# Substitutions in a nanobody against a Thalassotalea Hpt domain

An asparagine on a helix, a polar side chain among small hydrophobic neighbours, marks our site on the Hpt domain-containing protein from Thalassotalea. The binder is a nanobody. All structures and binding effects here are model predictions, and experiments might show otherwise.

The target: MANKPLIDETLLSGYIESLGKNIVEQMFGLYKEQSVIYINEIAATLPDGSQQDWHERCHKFKGAASSVGLLQMHAYMVEIEHSQAPSDEKQAFVKEMLALNEASIETFKKWLDTH

The starting nanobody: EVQLVESGGGLVQAGDSLRLSCTASGRLLSNPNMAWFRQAPGKEREFVSVIRWSDGRTDYADSVRGRFSISADSAKNTVYLQMNSLKPEDTAVYYCAVLKVWIPGSVITEKDVAHWGQGTQVTVSS

Structure prediction before any mutation:
């Protein structure tokens, strides 16, 4: 199985070089807070929200994950943002989304602490 | 930091009612998911009820459905648990909690909790 890394170290190293570590730490802090809000908004479209609401909320979170280089999170959101699966399957998607986000945040923090 | 302070516990008799309060202070995310858990002697902490602050959607454990009612007063940053028709098996320490994420229809466990209160004792004598 091909394994994508959780974070884009090349992108993040470039951000540190061009913007400085303090700004990257601020970006990470904002992502940590905002990602929980976005995931809650996605969850709130279930069970009865529209397909368009699902797409729009997922798309917004996908963009946030991409902006801080979360490769697996971004790939997962690409996979599911247009899904027409029933709400019980989408609930499982949100559970995986939350778990992957927590793992991504942990990896980002460890990387940032050593660079 | 978020701090959660429960109050309203006490000793009552079977059939009585009791109202618990939980006041939140500190940095609380907008539109939180607030919950009650309880831990009976010798048992694991279990979900009791949840309310989504943004729209008032609620859920309850089957063991309390129809007897307990959760509500919120956003002006006071307070959540309430109205407990009616209390039974000896409702005896527990009741904890207020903030959930990380709530997926309606999902099983809620303590792994879903971001912040805990210190708890308030409810004892129901037979």

Numbering runs sequentially along each chain, not by an antibody scheme. That asparagine is target Asn40, and it begins hydrogen-bonded to the nanobody's Asn33 in CDR1 and the backbone of Lys100 in CDR3. Every substitution is in the nanobody, and each mutant is built from and compared with the working design, the best so far.

1. We begin with valine in place of Leu29, which rests on target Val36, and aspartate in place of Ile103, which lies against target Gln91, Val94 and Lys95. The mutant is predicted to bind far worse. It has no reliable pose, but burying a charge on a largely nonpolar patch is a plausible cost.

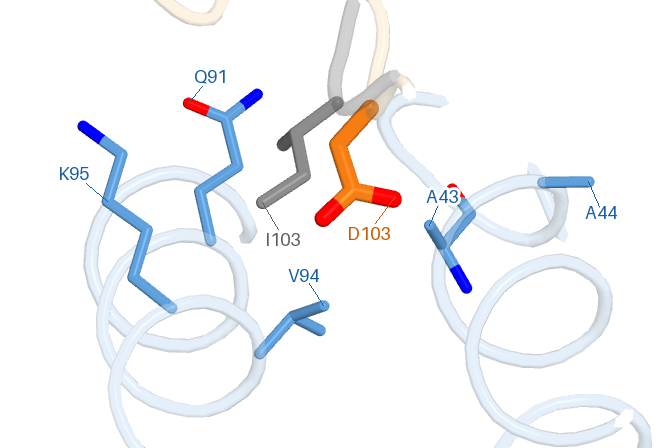
Aspartate in place of Ile103, overlaid on the earlier pose near target Gln91, Val94 and Lys95, with the old side chain gray, the new one orange and target residues blue. The close-ups each come from a single predicted structure, whose polar contacts are dashed; a bond that most other predictions lack is treated as absent in the text.

2. Next comes tyrosine in place of Arg27, which forms a salt bridge with target Glu33, and proline in place of Val101, which contacts target Ile39, Asn40 and Leu98. The predicted effect is negative. The placement is uncertain; the lost charge pair or a constrained CDR3 backbone could be responsible.

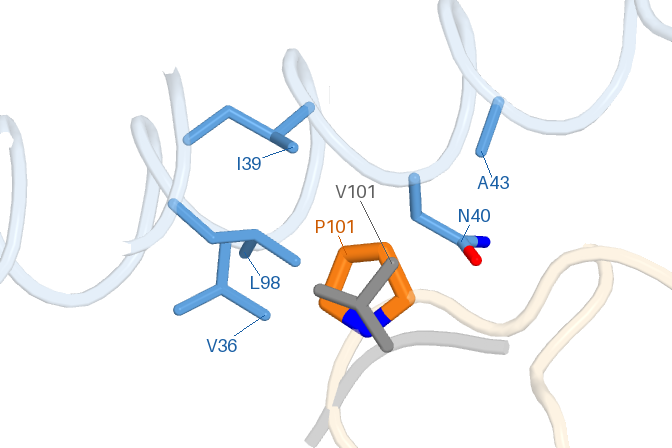
Proline in place of Val101, beside target Ile39, Asn40 and Leu98.

3. This mutant has tyrosine in place of Arg27 and arginine in place of Leu29, the CDR1 partners of target Glu33 and Val36. Predicted binding is essentially unchanged, and we keep the starting design. Each new side chain leans on the same partner as before, and the binder's Trp102 gains a backbone hydrogen bond to target Asn40. The salt bridge therefore seems replaceable, which casts suspicion on the previous mutant's proline.

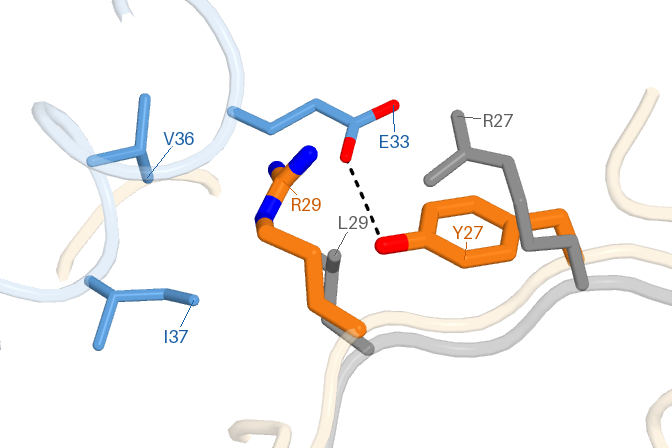
Tyrosine in place of Arg27 and arginine in place of Leu29, with target Glu33, Val36 and Ile37.

4. Now take tyrosine in place of Arg52, a CDR2 residue against target Ala44, and methionine in place of Trp102, which grazes target Asn40 and Ala43. The modelled interaction gets much weaker. No dependable pose emerges, and those modest earlier contacts do not explain so large a loss.

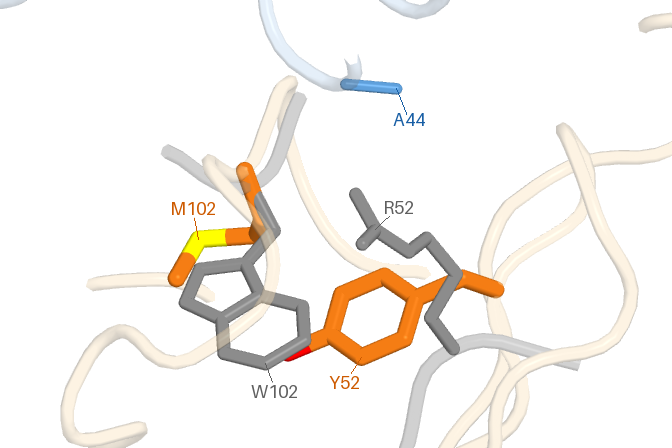
Tyrosine in place of Arg52 and methionine in place of Trp102, with target Ala44.

5. Here we have glycine in place of Ser30, which has no stable partner, and tyrosine in place of Lys100, which pairs with target Glu102 besides its backbone bond to target Asn40. This is predicted to boost binding greatly, and it becomes the working design. Tyr100 settles on target Val36, and Gly30 brushes target Ile37. The binder's Asn31 and Trp102 gain backbone hydrogen bonds to target Asn40, and its Arg57 meets target Pro47. Aromatic packing and a more pliable CDR1 may seat the loops better, though neither substitution is tested alone.

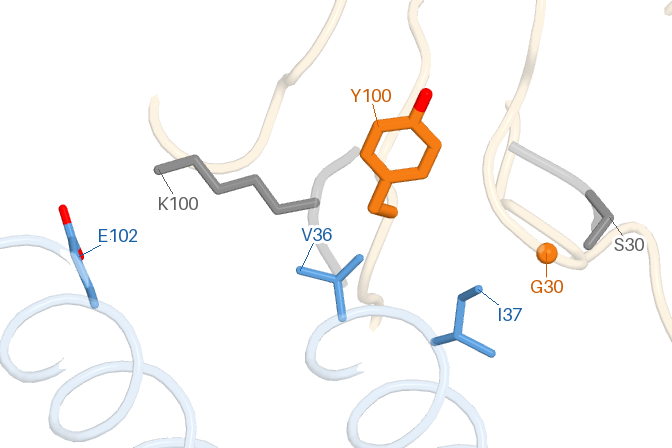
Tyrosine in place of Lys100 and glycine in place of Ser30, with target Val36, Ile37 and Glu102.

6. Consider lysine in place of Arg57, which touches target Pro47 and pairs with target Asp48, and asparagine in place of Ala114, a CDR3 residue with no lasting contact. The mutant outperforms in silico, and both substitutions carry forward. Neither new residue holds on to the target, so the contacts leave this gain unexplained.

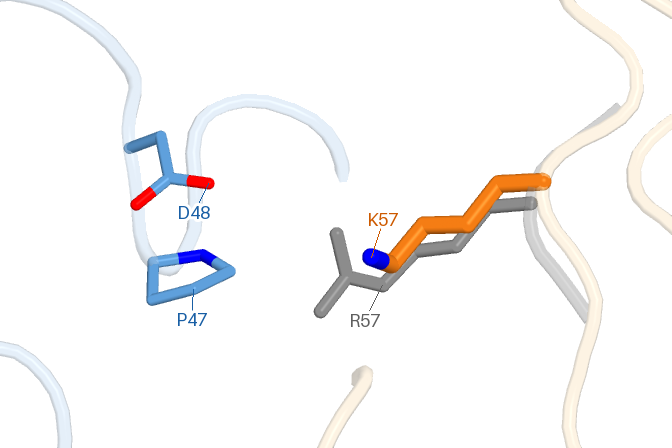
Lysine in place of Arg57, near target Pro47 and Asp48.

7. Within CDR3, we have glycine in place of Tyr100, which covers target Val36, and methionine in place of Gly105, which just reaches target Gln91. The predicted effect is strongly negative. With no trustworthy pose, we can only infer that losing the ring removes useful packing, or that methionine crowds the loop.

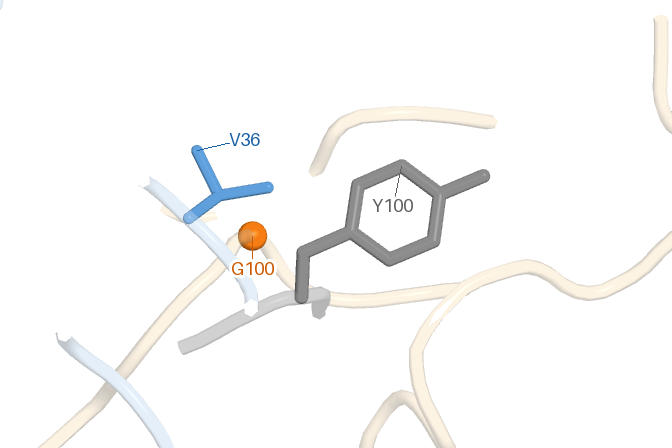
Glycine in place of Tyr100, overlaid on the earlier pose beside target Val36.

8. The next mutant has tyrosine in place of Gly30, which skims target Ile37, and lysine in place of Tyr100, the partner of target Val36. It is predicted to bind far worse. Tyr30 lies against target Ile37, and Lys100 recovers its links to target Asn40 and Glu102. However, the binder's Leu29, Asn31 and Val101 lose their respective contacts with target Glu33, Asn40 and Val36. The restored salt bridge apparently cannot make up for poorer seating of both loops.

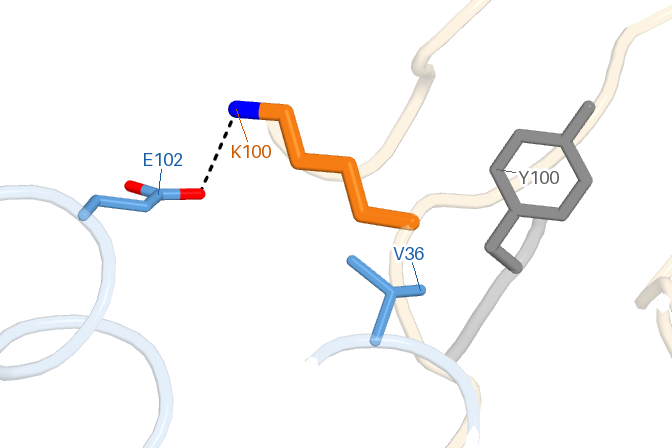
Lysine in place of Tyr100, with target Val36 and Glu102.

9. Now comes phenylalanine in place of Leu29, currently against target Glu33 and Ile37, and proline in place of Val101, nestled among target Val36, Ile39, Asn40 and Leu98. This is predicted to diminish binding sharply. Phe29 keeps only target Ile37, Pro101 loses target Val36, and the binder's Arg27 loses its salt bridge. Its Arg52 gains a hydrogen bond to the backbone of target Leu46, and its Tyr100 meets target Asn40, suggesting a shift into a less favorable fit.

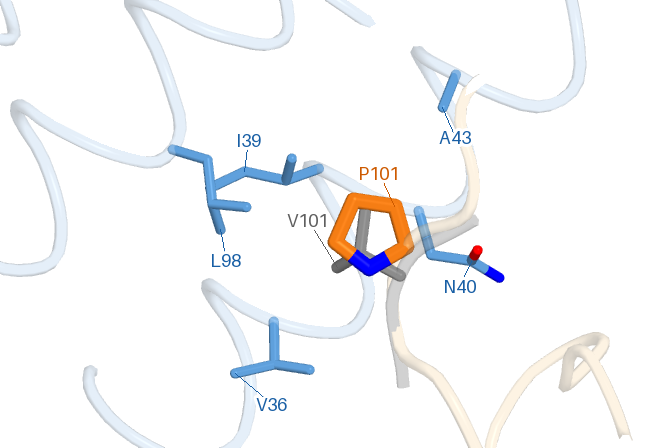
Proline in place of Val101, among target Val36, Ile39, Asn40 and Leu98.

10. We turn to asparagine in place of Tyr100, which sits on target Val36, and serine in place of Gly105, at the edge of target Gln91. The mutant underperforms by a wide margin in silico. Its pose is unresolved, but a small amide probably covers valine poorly, and the loop may need glycine's freedom.

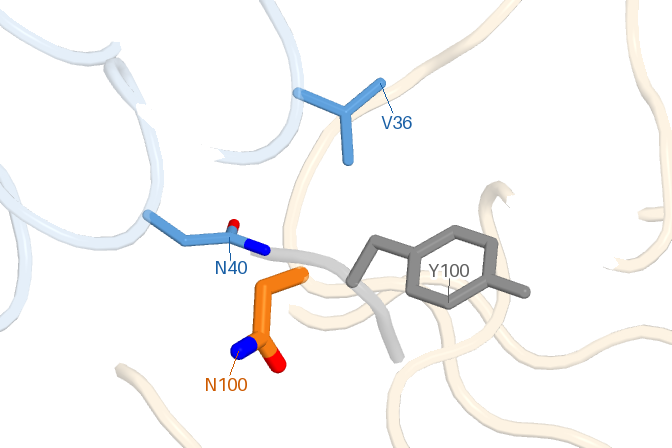
Asparagine in place of Tyr100, near target Val36 and Asn40.

11. This pair is phenylalanine in place of Leu29, which contacts target Glu33 and Ile37, and leucine in place of Arg52, which contacts target Ala44. The modelled interaction gets far weaker, and no clear pose results. Both mutants carrying Phe29 fare badly, hinting that the ring is too bulky, although it never appears alone.

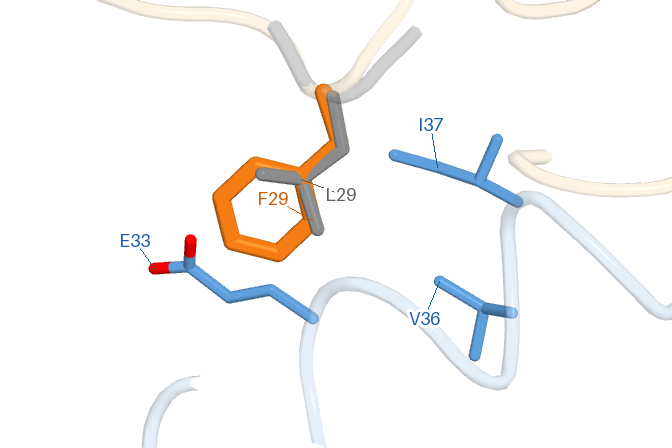
Phenylalanine in place of Leu29, overlaid on the earlier pose by target Glu33, Val36 and Ile37.

12. Next is isoleucine in place of Asn33, which hydrogen-bonds to target Asn40, with lysine in place of Arg52, the neighbour of target Ala44. The mutant is predicted to bind much worse. It cannot be placed reliably, but isoleucine's side chain cannot form hydrogen bonds, a likely handicap opposite an amide.

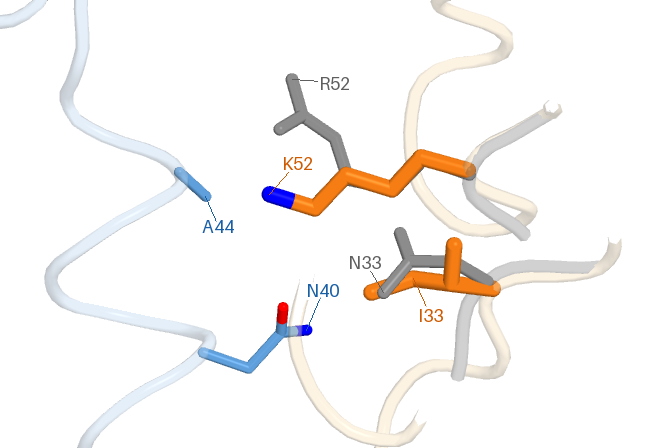
Isoleucine in place of Asn33 and lysine in place of Arg52, overlaid on the earlier pose with target Asn40 and Ala44.

13. Take serine in place of Gly30 and proline in place of Gly105, where the glycines lightly touch target Ile37 and Gln91 respectively. The predicted effect is large and negative, with no settled pose. Such faint contacts explain little, so the cost may lie in backbone shapes that glycine adopts most easily.

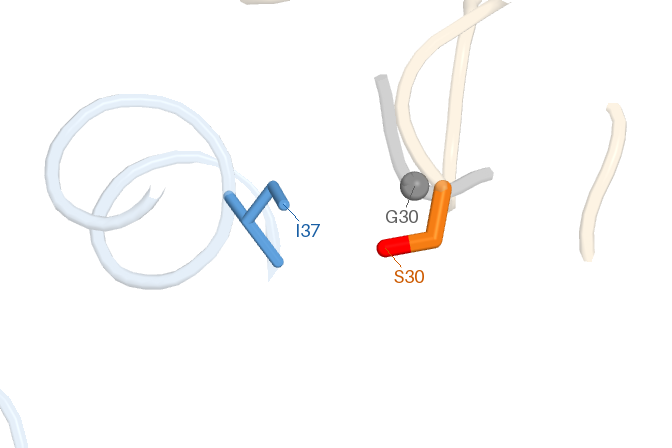
Serine in place of Gly30, overlaid on the earlier pose near target Ile37.

14. Here we have phenylalanine in place of Val101, which contacts target Val36, Ile39, Asn40 and Leu98, and glutamine in place of Ile103, which contacts target Gln91, Val94 and Lys95. This is predicted to diminish binding greatly. The geometry is uncertain, but the ring may overfill valine's space, while glutamine brings polarity to a mostly nonpolar surface.

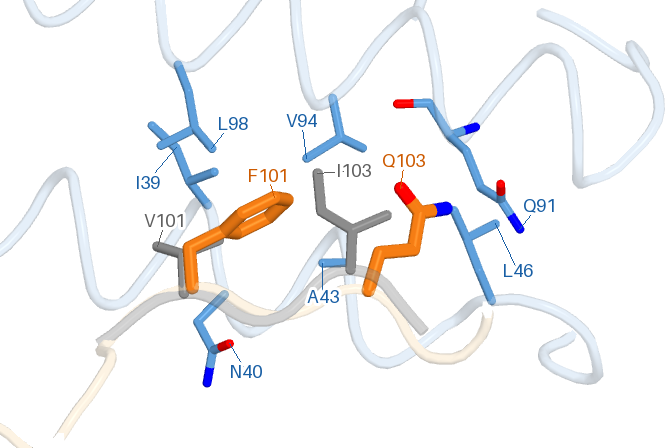
Phenylalanine in place of Val101 and glutamine in place of Ile103, overlaid on the earlier pose among target Ile39, Asn40, Val94 and Leu98.

15. Now consider leucine in place of Ile103, on that same patch around target Val94, and valine in place of Gly105, which grazes target Gln91. The mutant underperforms heavily in silico and lacks a convincing pose. Leucine preserves hydrophobicity, so the trouble may be its different branching, the loss of glycine, or both.

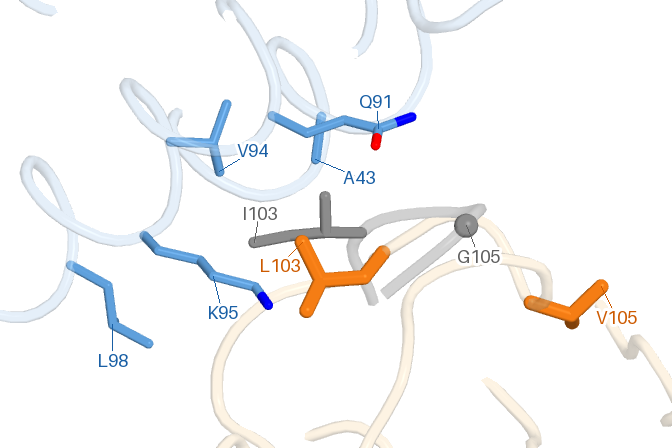
Leucine in place of Ile103 and valine in place of Gly105, with target Gln91, Val94 and Lys95.

16. Within CDR2, we have serine in place of Arg52, which rests on target Ala44, and arginine in place of Lys57, which has no stable partner. The modelled interaction gets stronger, and this becomes the working design. Ser52 makes no lasting contact, while Arg57 regains target Pro47 and the salt bridge to target Asp48. The binder's Pro104 now lies against target Ala43 and Pro47, though its Asn31 loses the bond to target Asn40. A smaller residue at position 52 may let its neighbours approach, which could explain why arginine is favored here but not in mutant 6.

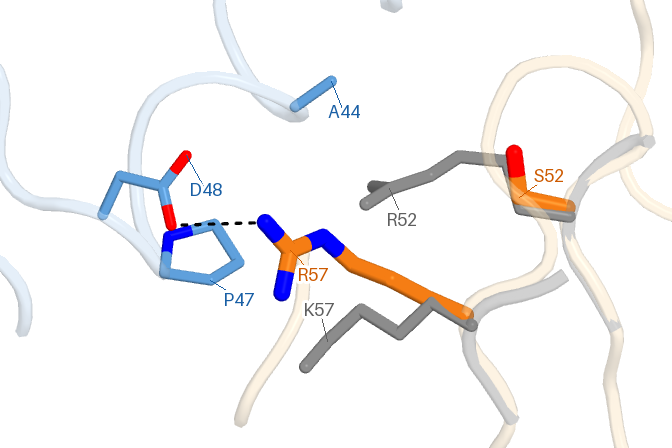
Serine in place of Arg52 and arginine in place of Lys57, with target Ala44, Pro47 and Asp48.

17. On this background come serine in place of Gly30, which brushes target Ile37, and proline in place of Gly105, which brushes target Gln91. The mutant is predicted to bind far worse, and its pose is undetermined. As in mutant 13, restricted loop backbones are a plausible cause.

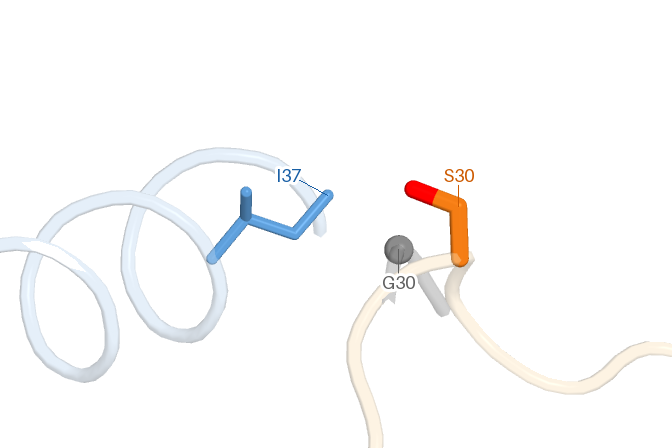
Serine in place of Gly30, overlaid on the earlier pose beside target Ile37.

The best design overall is mutant 16, which has a confidently modelled interface and is predicted to bind far better than the start. It carries glycine in place of Ser30, serine in place of Arg52, tyrosine in place of Lys100 and asparagine in place of Ala114.

Its sequence: EVQLVESGGGLVQAGDSLRLSCTASGRLLGNPNMAWFRQAPGKEREFVSVISWSDGRTDYADSVRGRFSISADSAKNTVYLQMNSLKPEDTAVYYCAVLYVWIPGSVITEKDVNHWGQGTQVTVSS

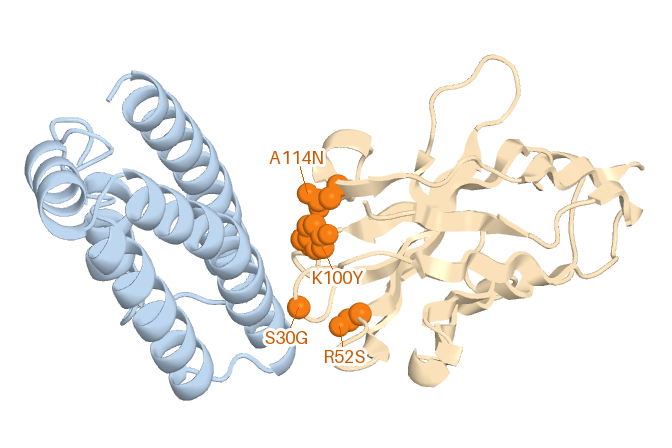
The final complex, with the target pale blue, the binder pale orange and side chains that differ from the start as orange spheres.

So what does this target want? The predictions favor a CDR3 that lays hydrophobic side chains across its helices: an aromatic Tyr100 on target Val36, a compact Val101 by target Ile39 and Leu98, Ile103 against target Val94, and Pro104 on target Ala43 and Pro47. They favor hydrogen-bond partners for target Asn40, supplied by the binder's Asn33 and Trp102 backbone. At the flanks, the binder's Arg27 and Arg57 pair with target Glu33 and Asp48; the former arginine seems replaceable, and the latter does well alongside a small Ser52.

The predictions disfavor binders with polar residues at 103, proline or a bulky ring at 101, phenylalanine at 29 or isoleucine at 33, and those that give up Tyr100 or the glycines at 30 and 105. Because the substitutions all come in pairs, each of these single-position preferences remains an inference.